User: The target is a nucleotidyl transferase domain-containing protein from Nitrospinota, possibly just one domain of it. Where does this 72-residue minibinder sit on it?

Target sequence: MKAMILAAGYGERMRPLTNSIPKPLLPISDKPILYYTLQLLKKNGIFEVVINLHHLPDMIMDAFGDGSSFGMKIHYSYEKEILGTAGGIKAAEKILKDGTFLVINSDILVDIDINKVLEFHKQKRAVVTMVLRQDTAVDRYGAIEIDSDGRIRRFLGKPEYKGSLPLKKMMFTGIHIVEPEIFDEIPSKKYCGITEETYPKLMNKNTLMYGYEFNGYWIDIGTPERYENAKGEVAKIFNTY

Starting binder: DKEFEIIFKAAAIIFDMRWKNKGKLSKRSIELFNEFKSLYEKWKKSKDPKEKEKLKKEGLKIFEEFMKSLRQ

Computed backbone of the complex, before any changes:
Amino acid sequence: MKAMILAAGYGERMRPLTNSIPKPLLPISDKPILYYTLQLLKKNGIFEVVINLHHLPDMIMDAFGDGSSFGMKIHYSYEKEILGTAGGIKAAEKILKDGTFLVINSDILVDIDINKVLEFHKQKRAVVTMVLRQDTAVDRYGAIEIDSDGRIRRFLGKPEYKGSLPLKKMMFTGIHIVEPEIFDEIPSKKYCGITEETYPKLMNKNTLMYGYEFNGYWIDIGTPERYENAKGEVAKIFNTY
Amino acid sequence: DKEFEIIFKAAAIIFDMRWKNKGKLSKRSIELFNEFKSLYEKWKKSKDPKEKEKLKKEGLKIFEEFMKSLRQ
């Protein structure tokens, strides 16, 4: 299985620091953030990755090269203009379209068994499986609602749910397993958000979309505060890799 | 203050990663990192805000040159 690593963001909430260094290169303990993502993928048997780049792309490529030093094959997808999450995935279609693939944000630290997520994905015959977790802080802006079977029924309270099963509000972790069919729903060379545009459209077509519940260690490096917190917790993550 | 310290730490980590990969560092890259390290140590010791700002500006330029040198 191949993976897509999403690394094209400006890191605006980390400014002024991210004016001089891209967020994936920020140190946590004695390694850059992106190193931990690559080690997670390698541990889970994923050795070929595409990384999309926009902000300070040369620094990322200079640090990691073709990936051979890390036992991996790294392709880079340079975005002259930011394409959004779906647009970035679409730009990597040529590399990713040959089978099921993983998508992961570059700015998270996570201790997860990706092979269990893939097993769940196959058992559900899903086109999309999103890794979800409970978090009461995101009720207004990040809620993804699943039924008791784990099927995704609503994004941000839409559409109106007419089923009899209760829905559970969950937060997206930035980790998803995806079938190549999704490429037909994403326009080329255009800004497109995956959770804002592509996935709601797929859901309205009754596409099989599931949430995999994950309550293990996870943190996103979105702010200076969360970055400092991650530094204090890296020993837990390091021990599981 | 914290910004420059984080950038130096990032440079040191990248230098160490490339060193451990059996000479994936050119002589130029080594020279640039050593220059950056020397300048960072002066920055840490300085108590003059004007001198610290000057050293930071010079250090950020050397950091960019160091990163570029890794392409070769």
């Amino acid at each position: 299985m191949k993976a897509m690593i999403l690394a094209a963001g400006y890191g605006e909430r980390m400014r002024p620091l991210t004016n001089s260094i891209p967020k994936p290169l920020l140190p946590i303990s004695d390694k850059p953030i992106l190193y931990y993502t690559l080690q997670l993928l390698k541990k889970n048997g994923i050795f070929e990755v595409v990384i999309n780049l926009h902000h300070l792309p040369d620094m990322i490529m200079d640090a990691f090269g073709d990936g051979s030093s890390f036992g991996m094959k790294i392709h880079y997808s340079y975005e002259k203009e930011i394409l959004g999450t779906a647009g970035g995935i679409k730009a990597a279609e040529k590399i990713l379209k040959d089978g099921t693939f993983l998508v992961i944000n570059s700015d998270i630290l996570v201790d997860i068994d990706i092979n269990k997520v893939l097993e769940f994905h196959k058992q559900k015959r899903a086109v999309v499986t999103m890794v979800l977790r409970q978090d009461t802080a995101v009720d207004r802006y990040g809620a993804i609602e699943i039924d008791s079977d784990g099927r995704i029924r609503r994004f941000l309270g839409k559409p109106e749910y007419k089923g009899s099963l209760p829905l559970k509000k969950m937060m997206f972790t930035g980790i998803h397993i995806v079938e190549p069919e999704i490429f037909d729903e994403i326009p080329s060379k255009k800004y497109c958000g995956i959770t804002e545009e592509t996935y709601p459209k797929l859901m309205n077509k009754n596409t099989l979309m599931y949430g995999y519940e994950f309550n293990g260690y996870w943190i996103d490096i979105g702010t200076p505060e969360r970055y400092e917190n991650a530094k204090g917790e890296v020993a837990k993550i390091f021990n599981t890799y | 203050d914290k910004e420059f310290e984080i950038i130096f730490k990032a440079a040191a980590i990248i230098f160490d990663m490339r060193w451990k990969n059996k000479g994936k560092l050119s002589k130029r890259s080594i020279e640039l990192f050593n220059e950056f390290k020397s300048l960072y140590e002066k920055w840490k010791k300085s108590k003059d805000p004007k001198e610290k700002e000057k050293l930071k500006k010079e250090g950020l330029k050397i950091f960019e040159e160091f990163m570029k040198s890794l392409r070769q």

Model: The site combines hydrophobic target residues, including L17, I21, P27, P32, M59, F64 and F70, with polar ones such as K31, D62 and S69. The binder covers it with helix 1, the following loop and helix 3. All structures and outcomes here are computed predictions, with no measurement of binding behind them. Each mutant is made from and compared with the reference, the best design so far, which is initially the starting binder.

User: What does F63→Q do to the binder?

Model: The mutant ranks far worse. In the reference, F63 on helix 3 rests against the target's I21 and M59. With glutamine there, the binder has no reliable placement, which suggests that a polar amide is a poor substitute for the ring on this greasy patch.

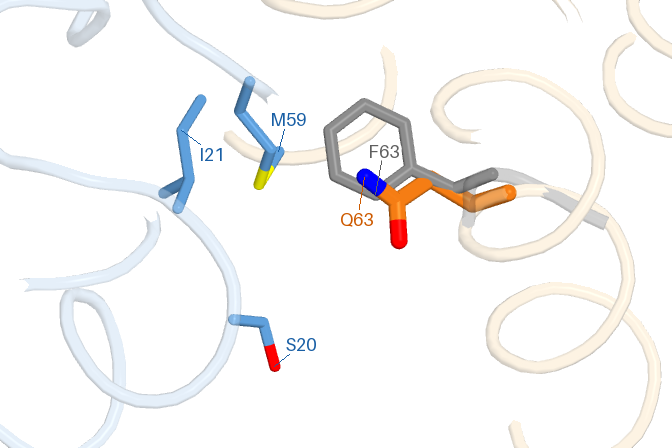
F63→Q near target S20, I21 and M59, with the old side chain in gray, the new one in orange and target residues in blue. In every panel, a dashed line is a polar contact in that particular model; the text goes by what most predictions agree on, which may be fewer bonds.

User: How about F63→M/R71→K?

Model: The modelled interface deteriorates sharply. These edits replace both the ring and an arginine that forms salt bridges with target D58 and D62. Methionine is still hydrophobic and lysine still positive, yet no dependable pose emerges. This pair alone cannot show which edit is responsible.

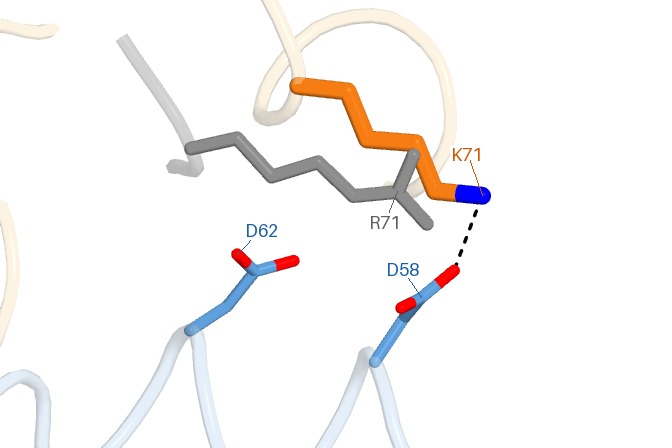
R71→K beside target D58 and D62.

User: And I7→M/R71→I?

Model: It ranks far worse, again with an uncertain pose. Binder I7 normally touches target L17, and an isoleucine at 71 cannot form salt bridges with the target's aspartates. Either edit could contribute.

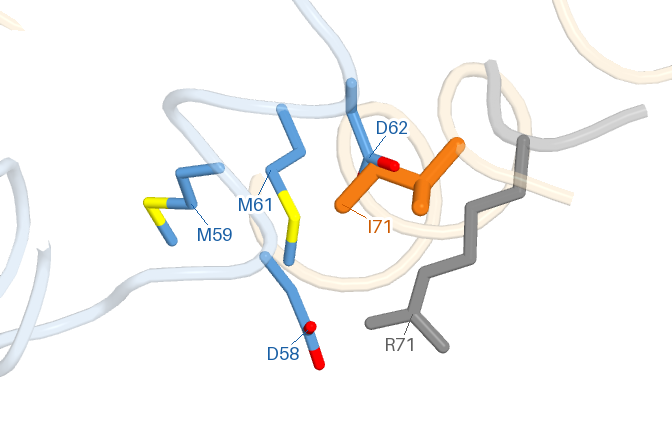
R71→I, with the mutant laid onto the reference pose, near target D58, M59, M61 and D62.

User: What happens with D16→P/M17→F?

Model: There is a large deterioration in the modelled interface. Binder D16 has no consistent partner, whereas M17 nestles among target P32, F64 and F70. The mutant cannot be placed with confidence. Proline may disrupt helix 1, and a rigid ring may not fit where flexible methionine does, but the two effects are not separated.

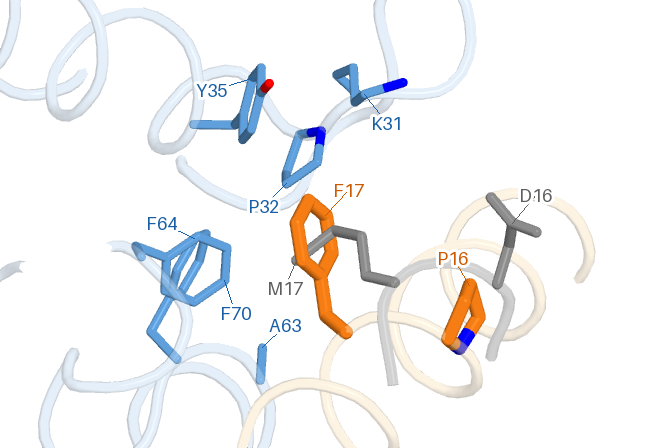
D16→P/M17→F with target K31, P32, Y35, F64 and F70.

User: What about A10→F?

Model: This mutant ranks far worse. The alanine lies against target P27, while phenylalanine reaches target I21 and L25 instead. Binder E3 gains a hydrogen bond to target S20, but E3 and I7 both leave target L17, and binder M17 leaves target P32. The larger side chain probably keeps helix 1 from seating closely.

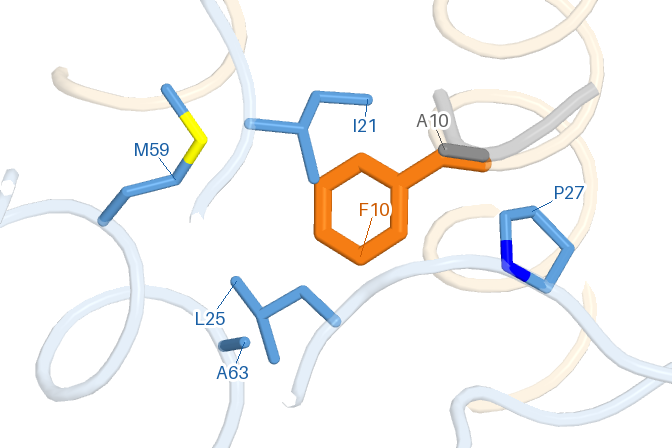
A10→F among target I21, L25 and P27.

User: How does N21→Y/K24→H fare?

Model: It ranks worse. In the binder's loop, N21 touches target S69. Tyrosine keeps that contact and adds a backbone hydrogen bond to S69 and contact with target F70. Binder K24 only grazes target S68 and S69, and histidine finds no lasting partner. These contacts do not readily explain the decline.

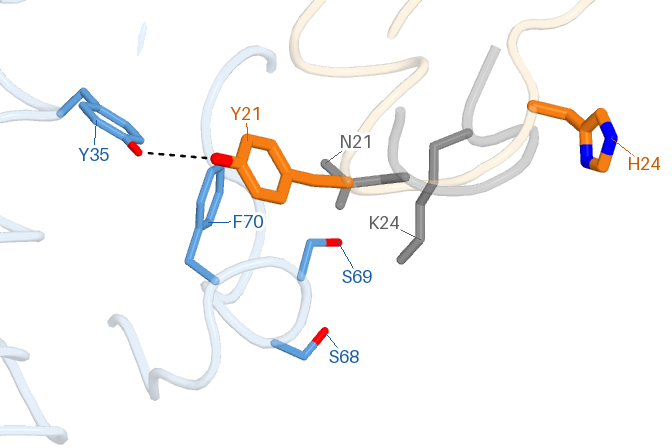
N21→Y/K24→H near target S68, S69 and F70.

User: What does I7→M do alone?

Model: The modelled interface deteriorates greatly. The side chain switches from target L17 to I21. Further along helix 1, binder K9 and A10 lose target P27, and K9 loses its hydrogen bond to the backbone of target S29. Branched isoleucine may help hold the helix in register. Since this edit is so harmful by itself, the earlier pairing says little about R71→I.

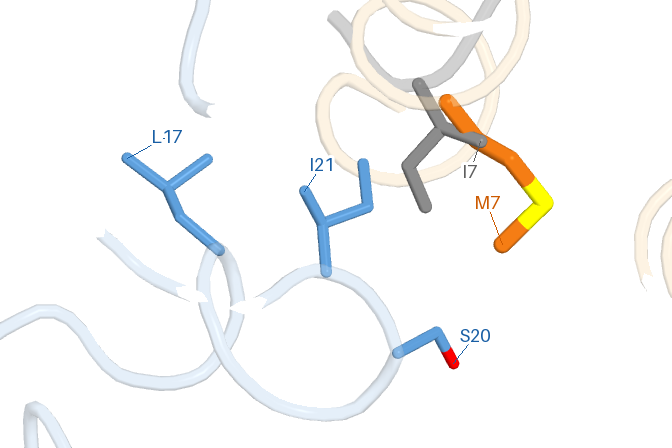
I7→M beside target L17, S20 and I21.

User: And N21→Y by itself?

Model: The mutant ranks worse, so the tyrosine is unfavorable even without K24→H. It adds target F70 to the asparagine's contact with S69, but binder K9 loses its hold on target P27 and S29. A bulky loop residue may gain local contact at the expense of helix 1.

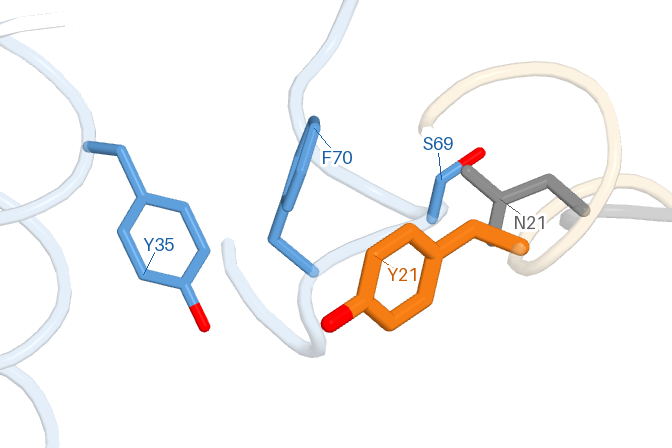
N21→Y with target Y35, S69 and F70.

User: What comes of I13→V?

Model: The modelled interface improves, and this mutant becomes the reference. Isoleucine on helix 1 meets target P27, D30 and K31. Valine keeps those and adds P32, while binder M17 now reaches target Y35. Being a carbon smaller but still branched, valine plausibly lets the helix settle closer to this target loop.

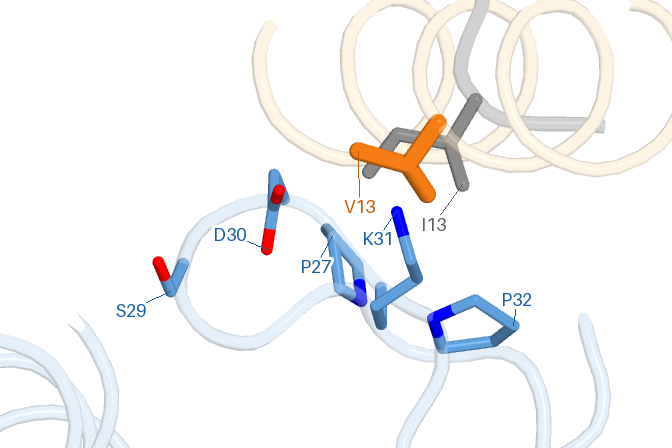
I13→V against target P27, D30, K31 and P32.

User: With V13 in place, what about F63→S?

Model: It ranks far worse, and the binder has no trustworthy pose. Small, polar serine presumably cannot cover target I21 and M59 as the ring does, in keeping with the glutamine result.

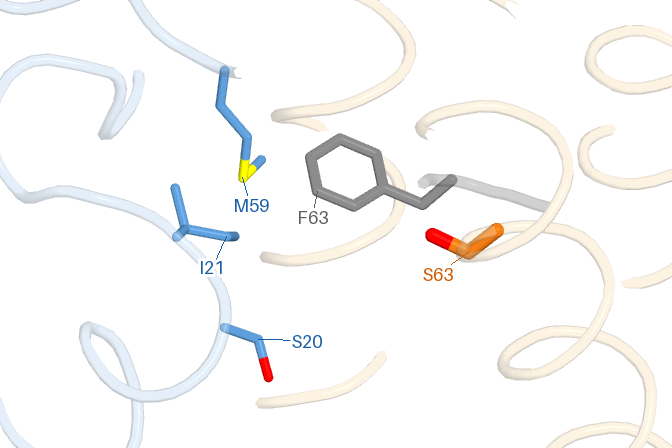
F63→S near target S20, I21 and M59.

User: And F63→M as a single edit?

Model: This one ranks worse. Methionine only brushes target I21 and M59, where phenylalanine sits firmly, and binder E3 loses target L17. The penalty is smaller than for serine or glutamine, so hydrophobicity seems to help without replacing the ring's broad, flat shape.

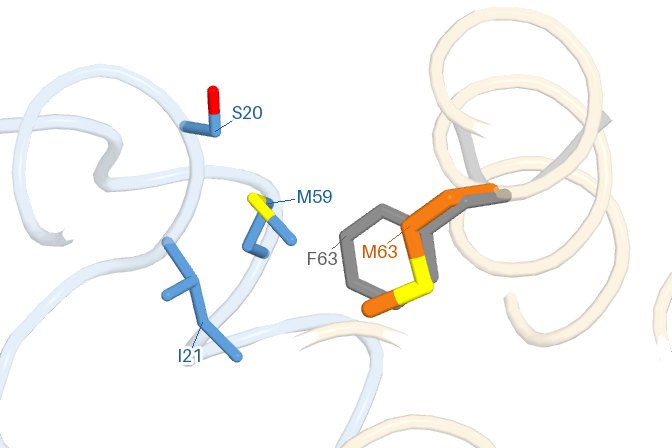
F63→M near target S20, I21 and M59.

User: What is the effect of L70→R?

Model: The modelled interface deteriorates severely. Like leucine, arginine at this helix 3 position touches target D62, but no salt bridge appears despite the opposite charges. Binder K9 and V13 lose target P27, and binder M17 loses target Y35. The long charged chain may shift the binder as a whole.

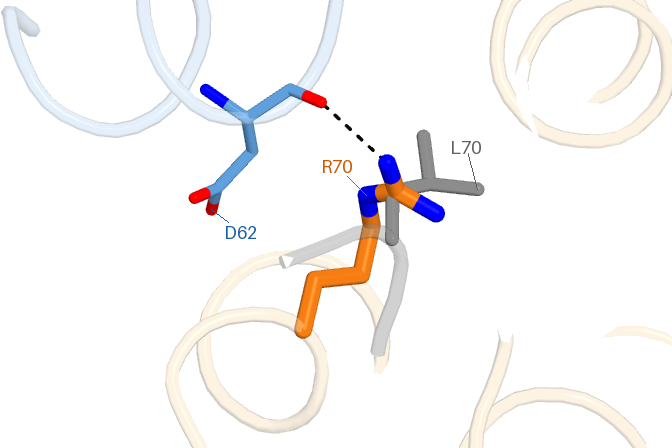
L70→R beside target D62.

User: How about F63→L/M67→Y?

Model: The pair ranks far worse. Leucine gives up the ring's contacts with target I21 and M59, while tyrosine touches M59 just as the binder's methionine does. Binder I14 gains contact with target A63. The missing ring is a likely cause, though neither edit is isolated.

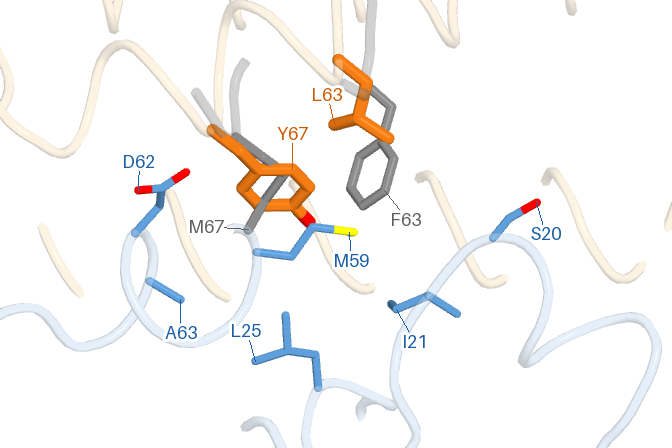
F63→L/M67→Y with target I21, L25, M59 and A63.

User: What does K68→R do?

Model: The ranking is essentially unchanged, and the reference keeps K68. Either side chain on helix 3 only skims target D62, and binder R71 loses its packing against target D58 at no evident cost. A conservative swap at the rim seems to matter little.

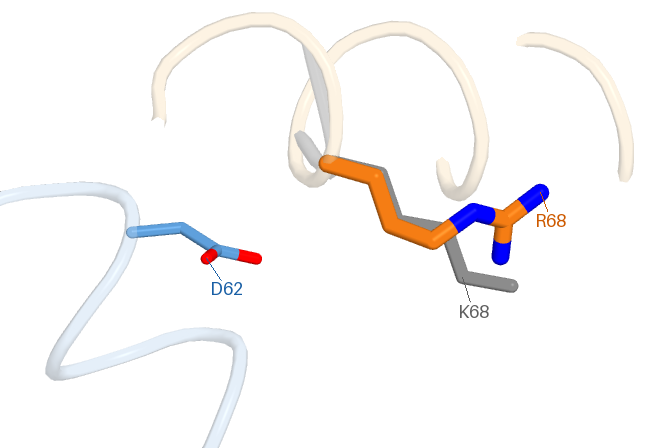
K68→R beside target D62.

User: And E3→D/N21→A?

Model: This mutant ranks better, so both edits join V13 in the reference. Binder E3 lies against target P16 and L17, whereas the shorter aspartate drops P16, keeps L17 and hydrogen-bonds to its backbone. In the loop, alanine touches target F70 as well as the asparagine's partner, S69. The new bond may secure the start of helix 1, and a methyl group may fit the loop where tyrosine is too large, but neither edit can be credited alone.

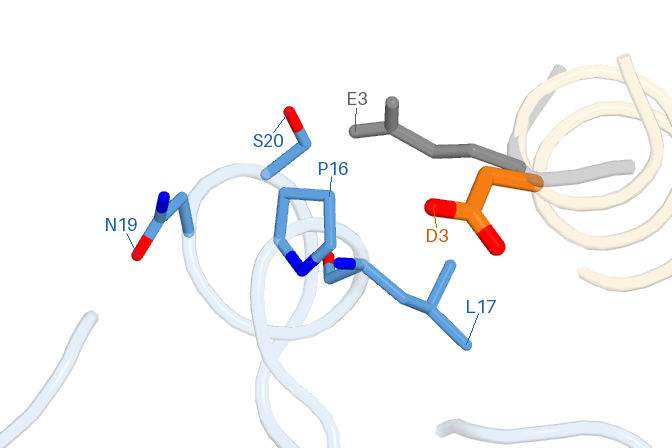
E3→D near target P16, L17, N19 and S20.

User: What happens with S46→E/M67→F?

Model: The modelled interface deteriorates. Binder loop position 46 makes no stable contact with either residue there. On helix 3, M67 lies against target M59 and A63, and phenylalanine trades A63 for target L25. The reference's salt bridge between binder D16 and target K31 also disappears. Position 67 is the likelier cause, since it is at the interface.

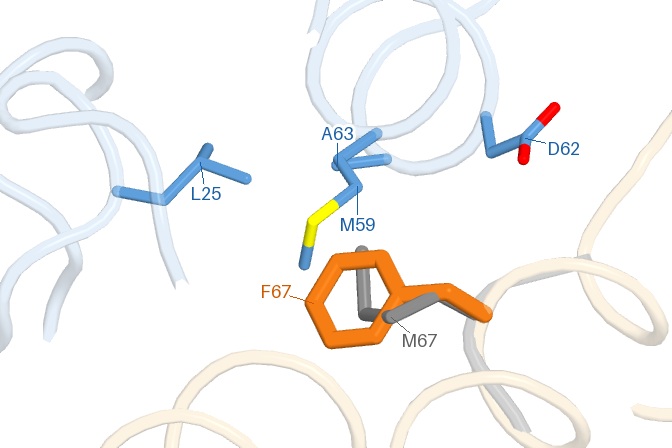
M67→F among target L25, M59, D62 and A63.

User: What about G59→A/M67→F?

Model: It also ranks worse. Binder position 59 on helix 3 has no regular target partner as glycine or alanine, and F67 again meets target L25 and M59 instead of M59 and A63. That points toward the shared edit.

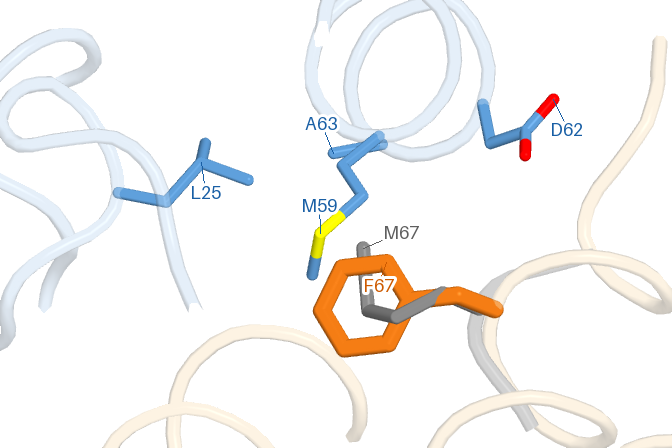
M67→F with target L25, M59, D62 and A63.

User: And M67→F on its own?

Model: The mutant ranks worse, so this edit is enough to cause a decline. The ring makes the same exchange of target A63 for L25. Binder I14 moves off target L25 onto P32 and A63, and binder R18 loses its hydrogen bond to the backbone of target A63. Phenylalanine may crowd a space that methionine shares comfortably with helix 1.

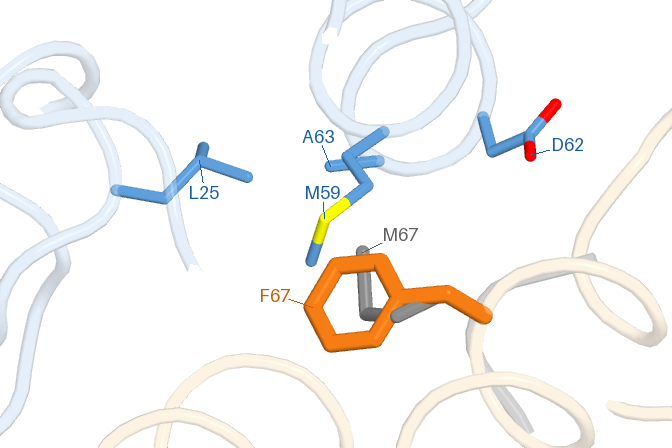
M67→F beside target L25, M59, D62 and A63.

User: Which design is best overall?

Model: The one carrying E3→D/I13→V/N21→A. It ranks far better than the starting binder, and its interface is predicted with confidence.

Final binder: DKDFEIIFKAAAVIFDMRWKAKGKLSKRSIELFNEFKSLYEKWKKSKDPKEKEKLKKEGLKIFEEFMKSLRQ

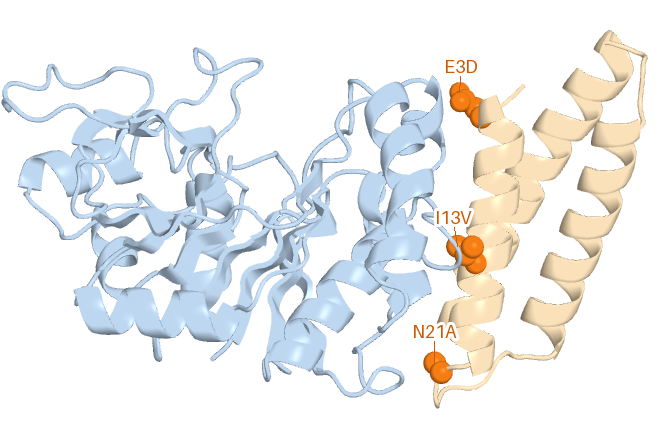
The whole final complex, with the target pale blue, the binder pale orange and the side chains from E3→D/I13→V/N21→A as orange spheres.

User: What does this target want from a binder?

Model: The predictions favor a closely seated helix 1 with compact hydrophobic side chains. Binder I6 and I7 cover target L17, small A10 and V13 lie against target P27, and I14 meets target L25. Flexible binder M17 fits among target P32, Y35, F64 and F70. On helix 3, they favor phenylalanine at 63 over target I21 and M59, and methionine at 67 against target M59 and A63.

Polar contacts surround this core. Binder D16 and R71 form salt bridges with target K31 and D62 respectively, and binder R18 hydrogen-bonds to the backbone of target D62 and A63. The backbone of binder K22 and G23 bonds to target S69. Short D3 and small A21 are favored in the binder as a pair.

The predictions argue against polar or aliphatic replacements for binder F63, aromatic bulk at 10, 21 or 67, methionine at 7 and arginine at 70. Proline within helix 1 and replacements for M17 or R71 are also suspect, though they appear only alongside other edits. A new local contact is not enough here, as larger side chains often gain one while helix 1 loses others.